# Nanobody mutants against a Ralstonia lytic transglycosylase domain-containing protein

The target was a lytic transglycosylase domain-containing protein from Ralstonia.

Target sequence: MTNLTPGQKTVVEKIVLTGLQIGASTEVIEAAVNIANAESAFNSTAQNSNTSAYGLFQYINGTWSSAWQSFQNKNPGDPLATLSTSDARSNVDAQIRIMYADLEKWHSGYDDGQIALSVLCKRIRS

Starting nanobody, numbered sequentially along the chain: QVQLVESGGGSVQAGGSLRLSCAASGVTSGINSLGWFRQAPGKQREFVAAILKSFGGEYYADSVKGRFTITRDNAKNTMYLQMDSLKPEDTAVYYCNADVRLRGFSSANYWGQGTQVTVSS

The predicted pose of the binder on its target:
Amino acid sequence: MTNLTPGQKTVVEKIVLTGLQIGASTEVIEAAVNIANAESAFNSTAQNSNTSAYGLFQYINGTWSSAWQSFQNKNPGDPLATLSTSDARSNVDAQIRIMYADLEKWHSGYDDGQIALSVLCKRIRS
Amino acid sequence: QVQLVESGGGSVQAGGSLRLSCAASGVTSGINSLGWFRQAPGKQREFVAAILKSFGGEYYADSVKGRFTITRDNAKNTMYLQMDSLKPEDTAVYYCNADVRLRGFSSANYWGQGTQVTVSS
């Protein structure tokens, strides 16, 4: 991760600050940044030409819809939760919050012994 | 065993300054991140500032950016939070936090006991 554009640096900062604000561990924050780099090069509007994968983390339609509904159910008082599924998908803060929700599950399973980061990434794209 | 000890809290009038210290002991490997969080009565703990080994830098909550400065003295394994232009809304218990690399690939997260900062108008 070298020689980022100003726009890419802004996205990295948003990912890191969001993680710090919600209390994510350094390992989880690093995972979020690395996934955004690998999936989209920090482009919040990246669209895969062959699948429905979209945004920083390249969630496909079904995976995104399921994750957003779960977020809304768990966080009814969060201002982001008022966004529709489609509006949230194009919202960079919502994209980041969904990744952290999934990473929290991964990190908890990892600490309990065995959900690999590669398994999480496969789930996002399937 | 890793221990974090905060110092430097106290009472000050609005516009004043304080410097918090966090000394880390018992660290046998590297520190991945050092940071400060705060909690005011009846509120959730909130992020204030951090230094991360990765991503090259210092990060600040918007509410303190430009007024607070986080620094680290690697030789002493000590982190500092310089708090200038203090406001009554900065009143809180300030907690030091460290993410410490353990042997192998694991890490652990440690918290200090907290130090009270009170800013009167």

All structures, and all verdicts on whether binding rose, fell or held, were computed rather than measured.

## Binder contacts with target Leu20 and Thr26

The first mutant combined Leu52 to Ile in the binder's CDR2 with Asp99 to Phe in CDR3, and its predicted interaction was far weaker than that of the starting design. Leu52 had rested against target Leu20, while Asp99 had hydrogen bonded to target Thr26, including its backbone. The mutant could not be placed reliably on the target, and the loss could not be apportioned between the mutations.

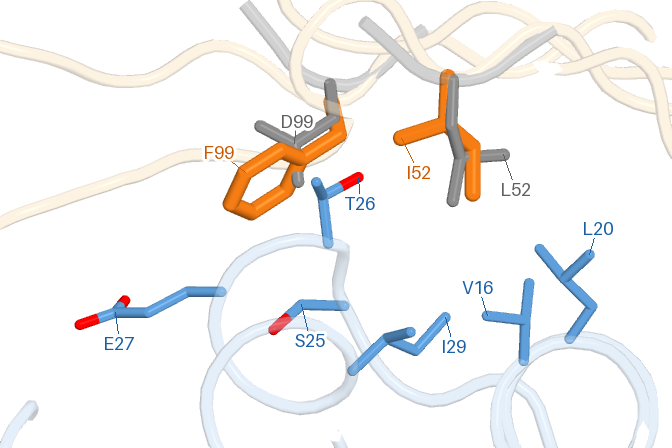
Leu52 to Ile and Asp99 to Phe, laid onto the earlier pose near target Leu20 and Thr26, with old side chains gray, new ones orange and target residues blue. Here and below, any dashes link polar atoms that lie close in one sampled model; some don't hold up in repeat predictions, and the text doesn't count them.

Grafting Asp99 to Phe alone onto the incumbent, still the starting design, greatly loosened its predicted grip. The ring lay against target Ser25, Thr26 and Glu27 but could not reproduce the carboxylate's hydrogen bonds, and binder Asn32 lost contact with target Thr26. Nonpolar bulk appeared a poor substitute at this polar site.

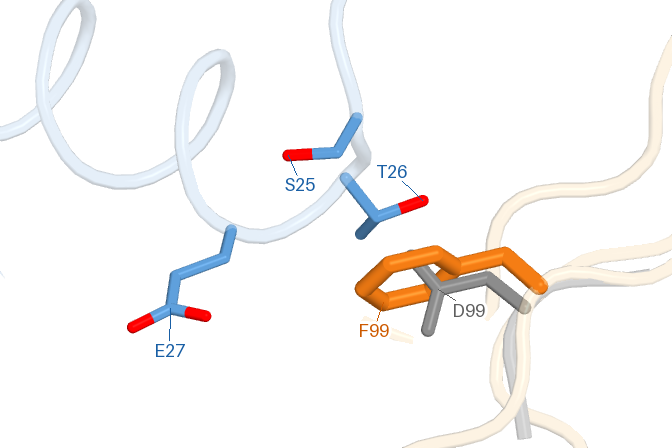
Asp99 to Phe beside target Ser25, Thr26 and Glu27.

With Ser33 to Thr in CDR1, the modelled interaction was undermined. Both residues hydrogen bonded to target Thr26, the new one differing only by a methyl group, so the contacts did not explain the decline.

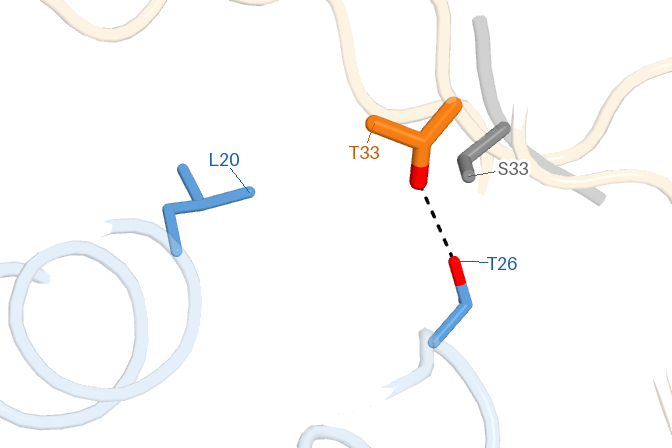
Ser33 to Thr with target Leu20 and Thr26.

With Ala50 to Ile installed in CDR2, the nanobody was predicted to be a far inferior binder. Alanine's methyl group had met target Leu20, whereas the mutant yielded no dependable binding geometry. The larger, branched side chain probably found too little room.

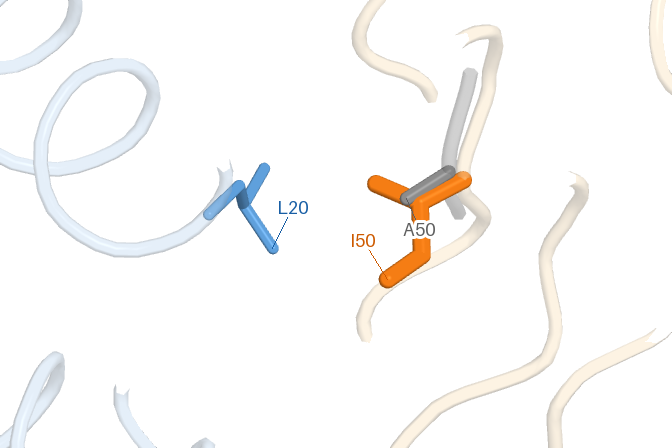
Ala50 to Ile next to target Leu20.

When Asp99 to Thr was applied, predicted binding went down. Threonine still hydrogen bonded to target Thr26, but the bond to its backbone disappeared. New contacts elsewhere, from binder Phe55 to target Ile29 and from binder Phe105 to target Ala31 and His107, did not compensate. A hydroxyl seemed to replace only part of what the carboxylate did.

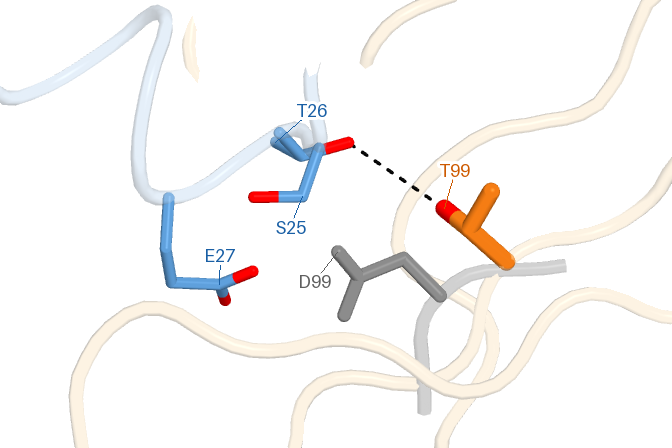
Asp99 to Thr beside target Ser25, Thr26 and Glu27.

Pairing Asn32 to Gly in CDR1 with Asp99 to Phe sharply weakened the computed interaction. Both original residues had touched target Thr26, and no trustworthy complex emerged without them. Since Phe99 alone had already been very damaging, the result said little about Gly32.

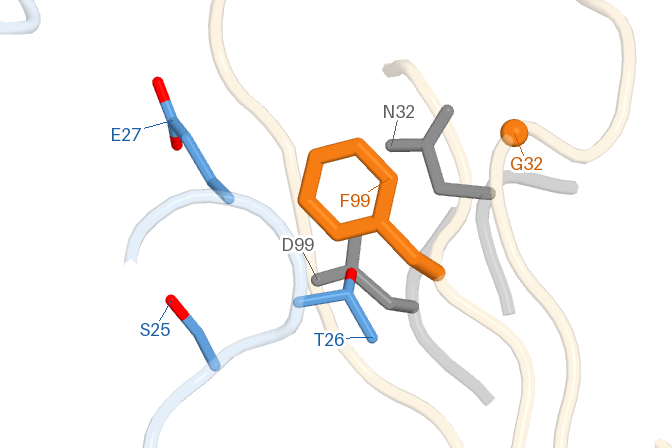
Asn32 to Gly and Asp99 to Phe near target Ser25, Thr26 and Glu27.

## CDR1 and the flank of CDR3

Adding Leu34 to Ile in CDR1 and Ser106 to Asn in CDR3 left the incumbent's predicted grip about unchanged. Neither position made lasting contact with the target before or after, which probably explained the tolerance. Binder Phe47, in the framework, gained a contact with target Leu17, but the mutations were not retained.

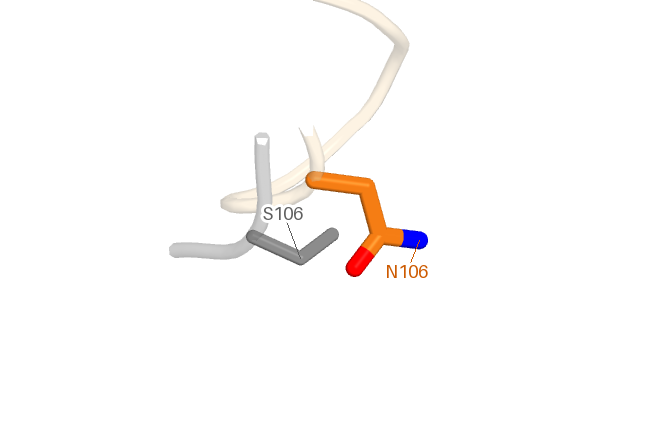
Ser106 to Asn, with no target residue close enough to be drawn.

After Asn32 to His, the modelled interaction was essentially undisturbed. Histidine preserved the packing against target Thr26 and added a hydrogen bond to target Glu30, while binder Phe55 reached target Ile29. These additions brought no clear advantage, perhaps because an exposed hydrogen bond merely replaces one to water. The starting design remained the incumbent.

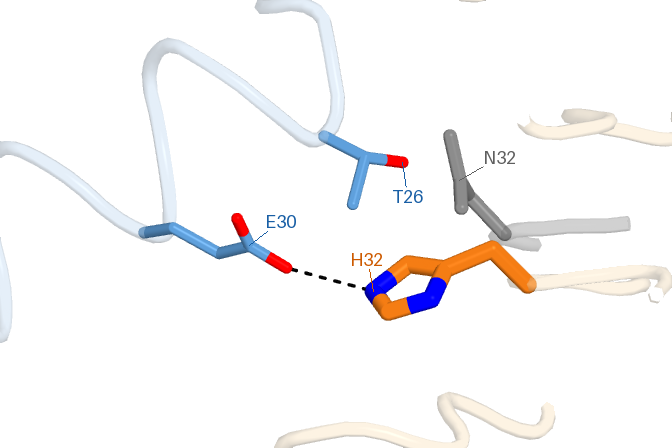
Asn32 to His with target Thr26 and Glu30.

With Asn32 to Gly and the CDR3 mutation Asn109 to Lys installed together, the nanobody was predicted to be a superior binder. Gly32 only grazed target Thr26, and binder Ser33 lost its hydrogen bond to that residue. However, the longer Lys109 reached target Gly23, in a loop that Asn109 had not steadily contacted. Binder Asp99 also settled against target Ser25, and binder Arg101 formed a salt bridge with target Glu27. Closer engagement of CDR3 may have produced the gain, although this mutant could not assign it to either mutation. It became the incumbent, and both were carried forward.

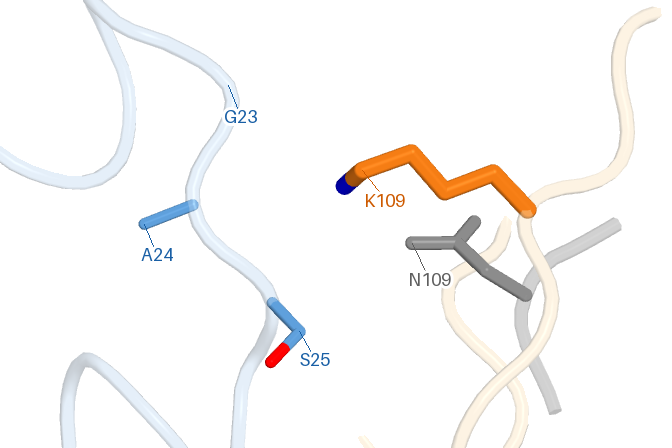
Asn109 to Lys beside target Gly23, Ala24 and Ser25.

## CDR3 and the binder's aromatic contact at position 59

When Asp99 to Gly and Gly104 to Val, both in CDR3, were applied to the new incumbent, predicted binding fell steeply. Gly99 gave up the contact with target Ser25 and the hydrogen bonds to target Thr26. Position 104 stayed marginal, brushing target Gln114 instead of Tyr110. Binder Phe105 left target Tyr110, and new hydrogen bonds from binder Ser33 to target Thr26 and from binder Ser107 to target Glu27 did not make up the deficit. Given the earlier mutants, loss of the carboxylate was the likelier cause, though Val104 could have contributed.

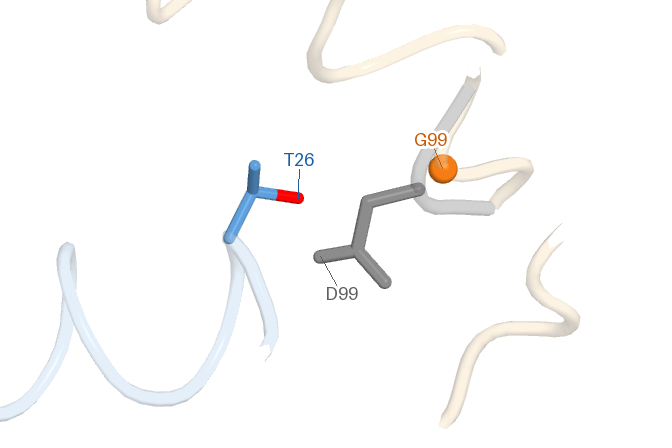
Asp99 to Gly at target Thr26, with the old binder laid onto the new pose.

The combination of Tyr59 to Phe in CDR2 and Gly104 to Thr left the computed interaction much as it was. Phe59 covered the same helical patch as tyrosine, target Glu13, Val16, Leu17 and Leu20, suggesting that the ring mattered more than its hydroxyl. Thr104 only skimmed target Glu27, which gained hydrogen bonds with binder Ser107 but lost its salt bridge with binder Arg101. Neither mutation was kept.

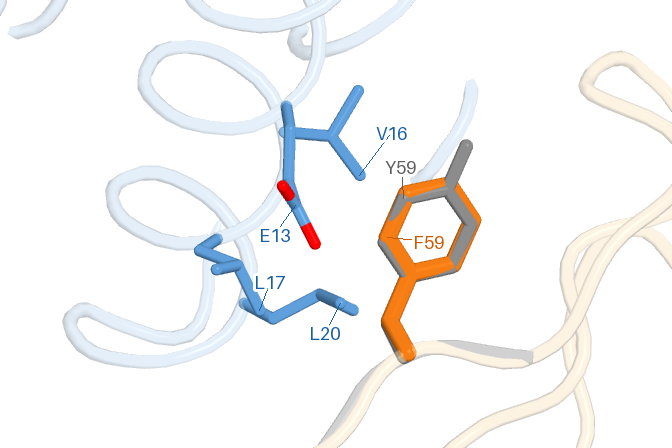
Tyr59 to Phe against target Glu13, Val16, Leu17 and Leu20.

Grafting Asp99 to Leu onto the incumbent severely loosened its predicted hold. Leucine resembles aspartate in shape, but its side chain cannot hydrogen bond, and it made only glancing contact with target Ala24 and Thr26. Binder Phe105 and Ser107 picked up contacts with target Ser25, while binder Ala50 separated from target Leu20. Across the Phe, Thr, Gly and Leu mutants, the bond to the target Thr26 backbone was never seen to survive, suggesting that it helped anchor the binder.

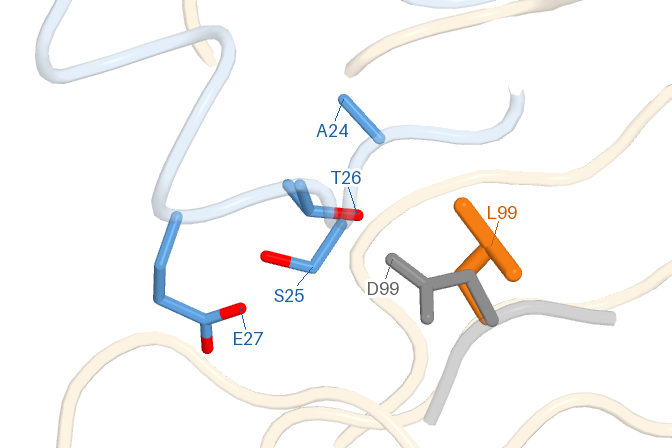
Asp99 to Leu among target Ala24, Ser25, Thr26 and Glu27.

Owing to Tyr59 to Asp, the modelled interaction was badly undermined. The ring that had spanned the target helix was gone, and the mutant had no reliable pose. A short, charged side chain would be expected to cover target Val16, Leu17 and Leu20 poorly and to repel target Glu13, consistent with the tolerance of phenylalanine here.

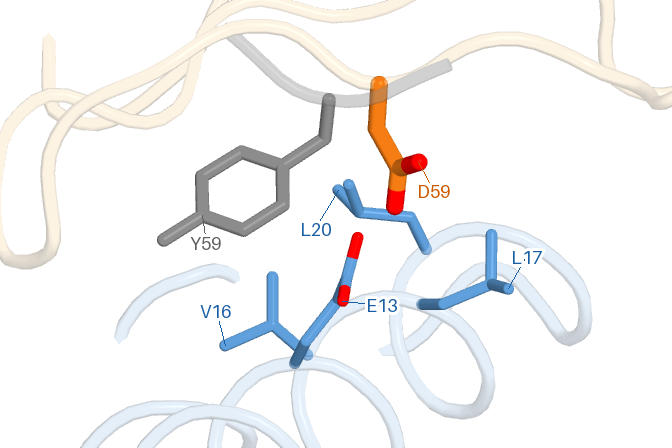
Tyr59 to Asp facing target Glu13, Val16, Leu17 and Leu20.

## The target surface from Val16 to Glu27

With Ser33 to Thr installed, this time alongside Gly32 and Lys109, the nanobody was predicted to be a better binder. Ser33 had made only faint contact with target Thr26 in this background, whereas Thr33 hydrogen bonded to it, with the backbone also taking part. In the starting design, where the same mutation had been unfavorable, serine already supplied a hydrogen bond. Threonine's value therefore seemed to depend on context, perhaps on the freedom of the adjacent Gly32. This mutant became the incumbent.

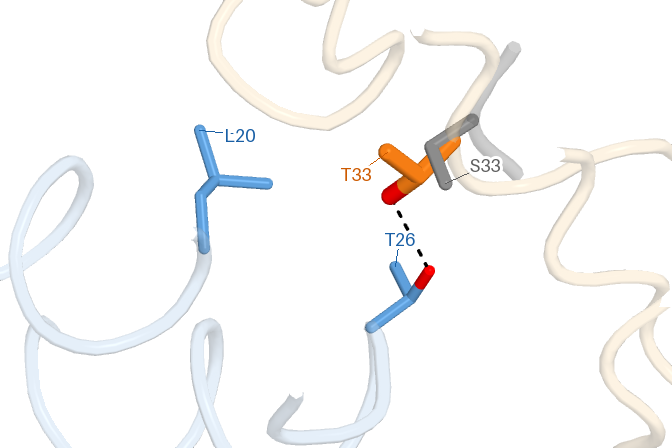
Ser33 to Thr near target Leu20 and Thr26.

When Leu52 to Arg was applied, predicted binding dropped a long way. Arginine kept leucine's contacts with target Val16 and Leu20 and extended to target Ile29, but binder Thr33 lost its backbone hydrogen bond with target Thr26. Placing a long, charged side chain among nonpolar residues was probably costly despite the wider contact.

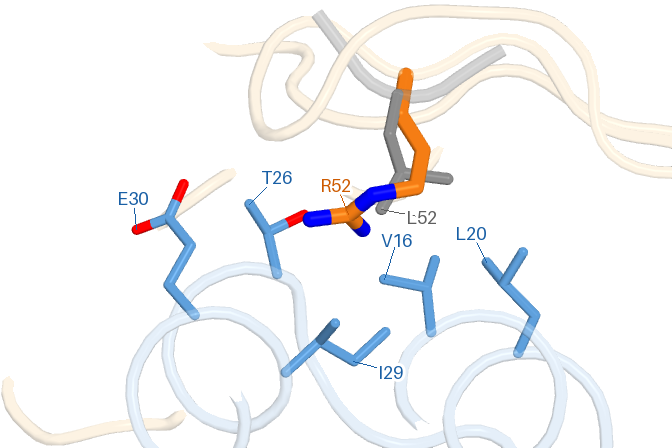
Leu52 to Arg among target Val16, Leu20, Thr26, Ile29 and Glu30.

The reversion Lys109 to Asn weakened the computed interaction. The shorter side chain no longer reached target Gly23, and binder Ser54 stopped packing against target Glu30. This mutant isolated position 109 and supported a contribution from lysine, plausibly through its reach, since it had no observed salt bridge. Lys109 was retained.

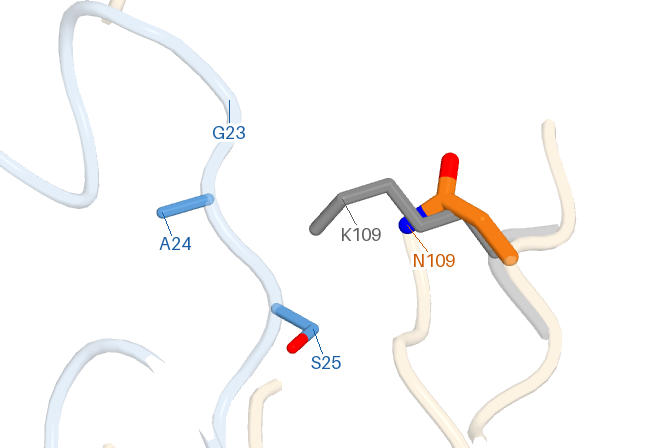
Lys109 to Asn beside target Gly23, Ala24 and Ser25.

Introducing Arg103 to Gly in CDR3 left the incumbent's predicted grip about the same. Arginine had no persistent target contact, and glycine only just approached target Glu27 and Asp111. Binder Asp99 lost its packing against target Ser25 without evident cost. The side chain at 103 appeared dispensable, but the mutation offered no gain and was not adopted.

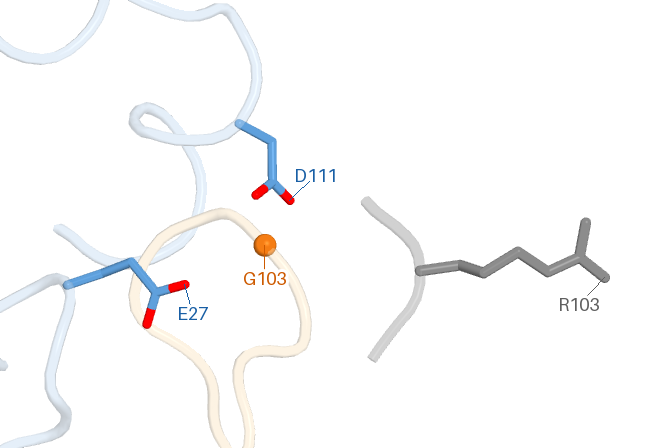
Arg103 to Gly near target Glu27 and Asp111, with the old binder laid onto the new pose.

## The complete interface

The best design carried Asn32 to Gly, Ser33 to Thr and Asn109 to Lys. It was predicted to bind far better than the starting nanobody, with a confidently modelled interface.

Final sequence: QVQLVESGGGSVQAGGSLRLSCAASGVTSGIGTLGWFRQAPGKQREFVAAILKSFGGEYYADSVKGRFTITRDNAKNTMYLQMDSLKPEDTAVYYCNADVRLRGFSSAKYWGQGTQVTVSS

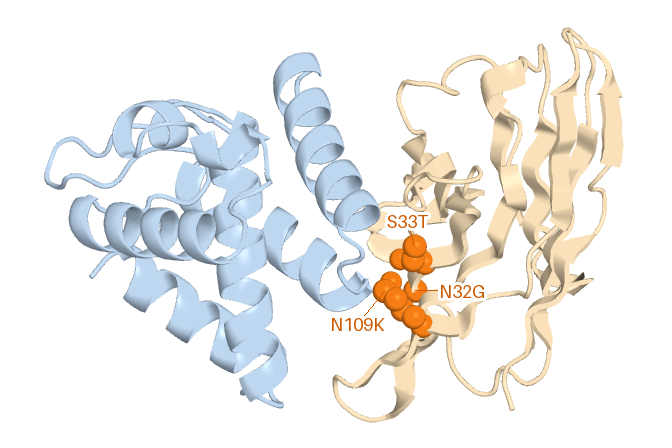
The final complex, with the target pale blue, the binder pale orange and side chains that differ from the start shown as orange spheres.

The predictions favored nonpolar cover for the target helix bearing Val16, Leu17 and Leu20, supplied by binder Phe47, Ala50, Leu52 and Tyr59. Position 50 favored a small side chain, position 52 leucine, and position 59 an aromatic ring, with the hydroxyl apparently optional.

At target Thr26, the predictions favored hydrogen bonding from binder Asp99, for which no tested replacement sufficed. They also favored Thr33, though only in the background containing Gly32 and Lys109. The long side chain of Lys109 extended the interface to target Gly23.

Other contacts were present in the final model but were not tested directly. Binder Lys65 and Arg101 formed salt bridges with target Glu13 and Glu30, respectively, and binder Ser54 hydrogen bonded to the latter. Binder Phe55 lay against target Met1, Glu30 and Val33, and binder Phe105 against target Asp112 and Gly113.

The predictions argued against added bulk at binder position 50, charged residues such as Arg52 or Asp59 on the nonpolar patch, and any loss of the Asp99 carboxylate, even where new contacts formed elsewhere.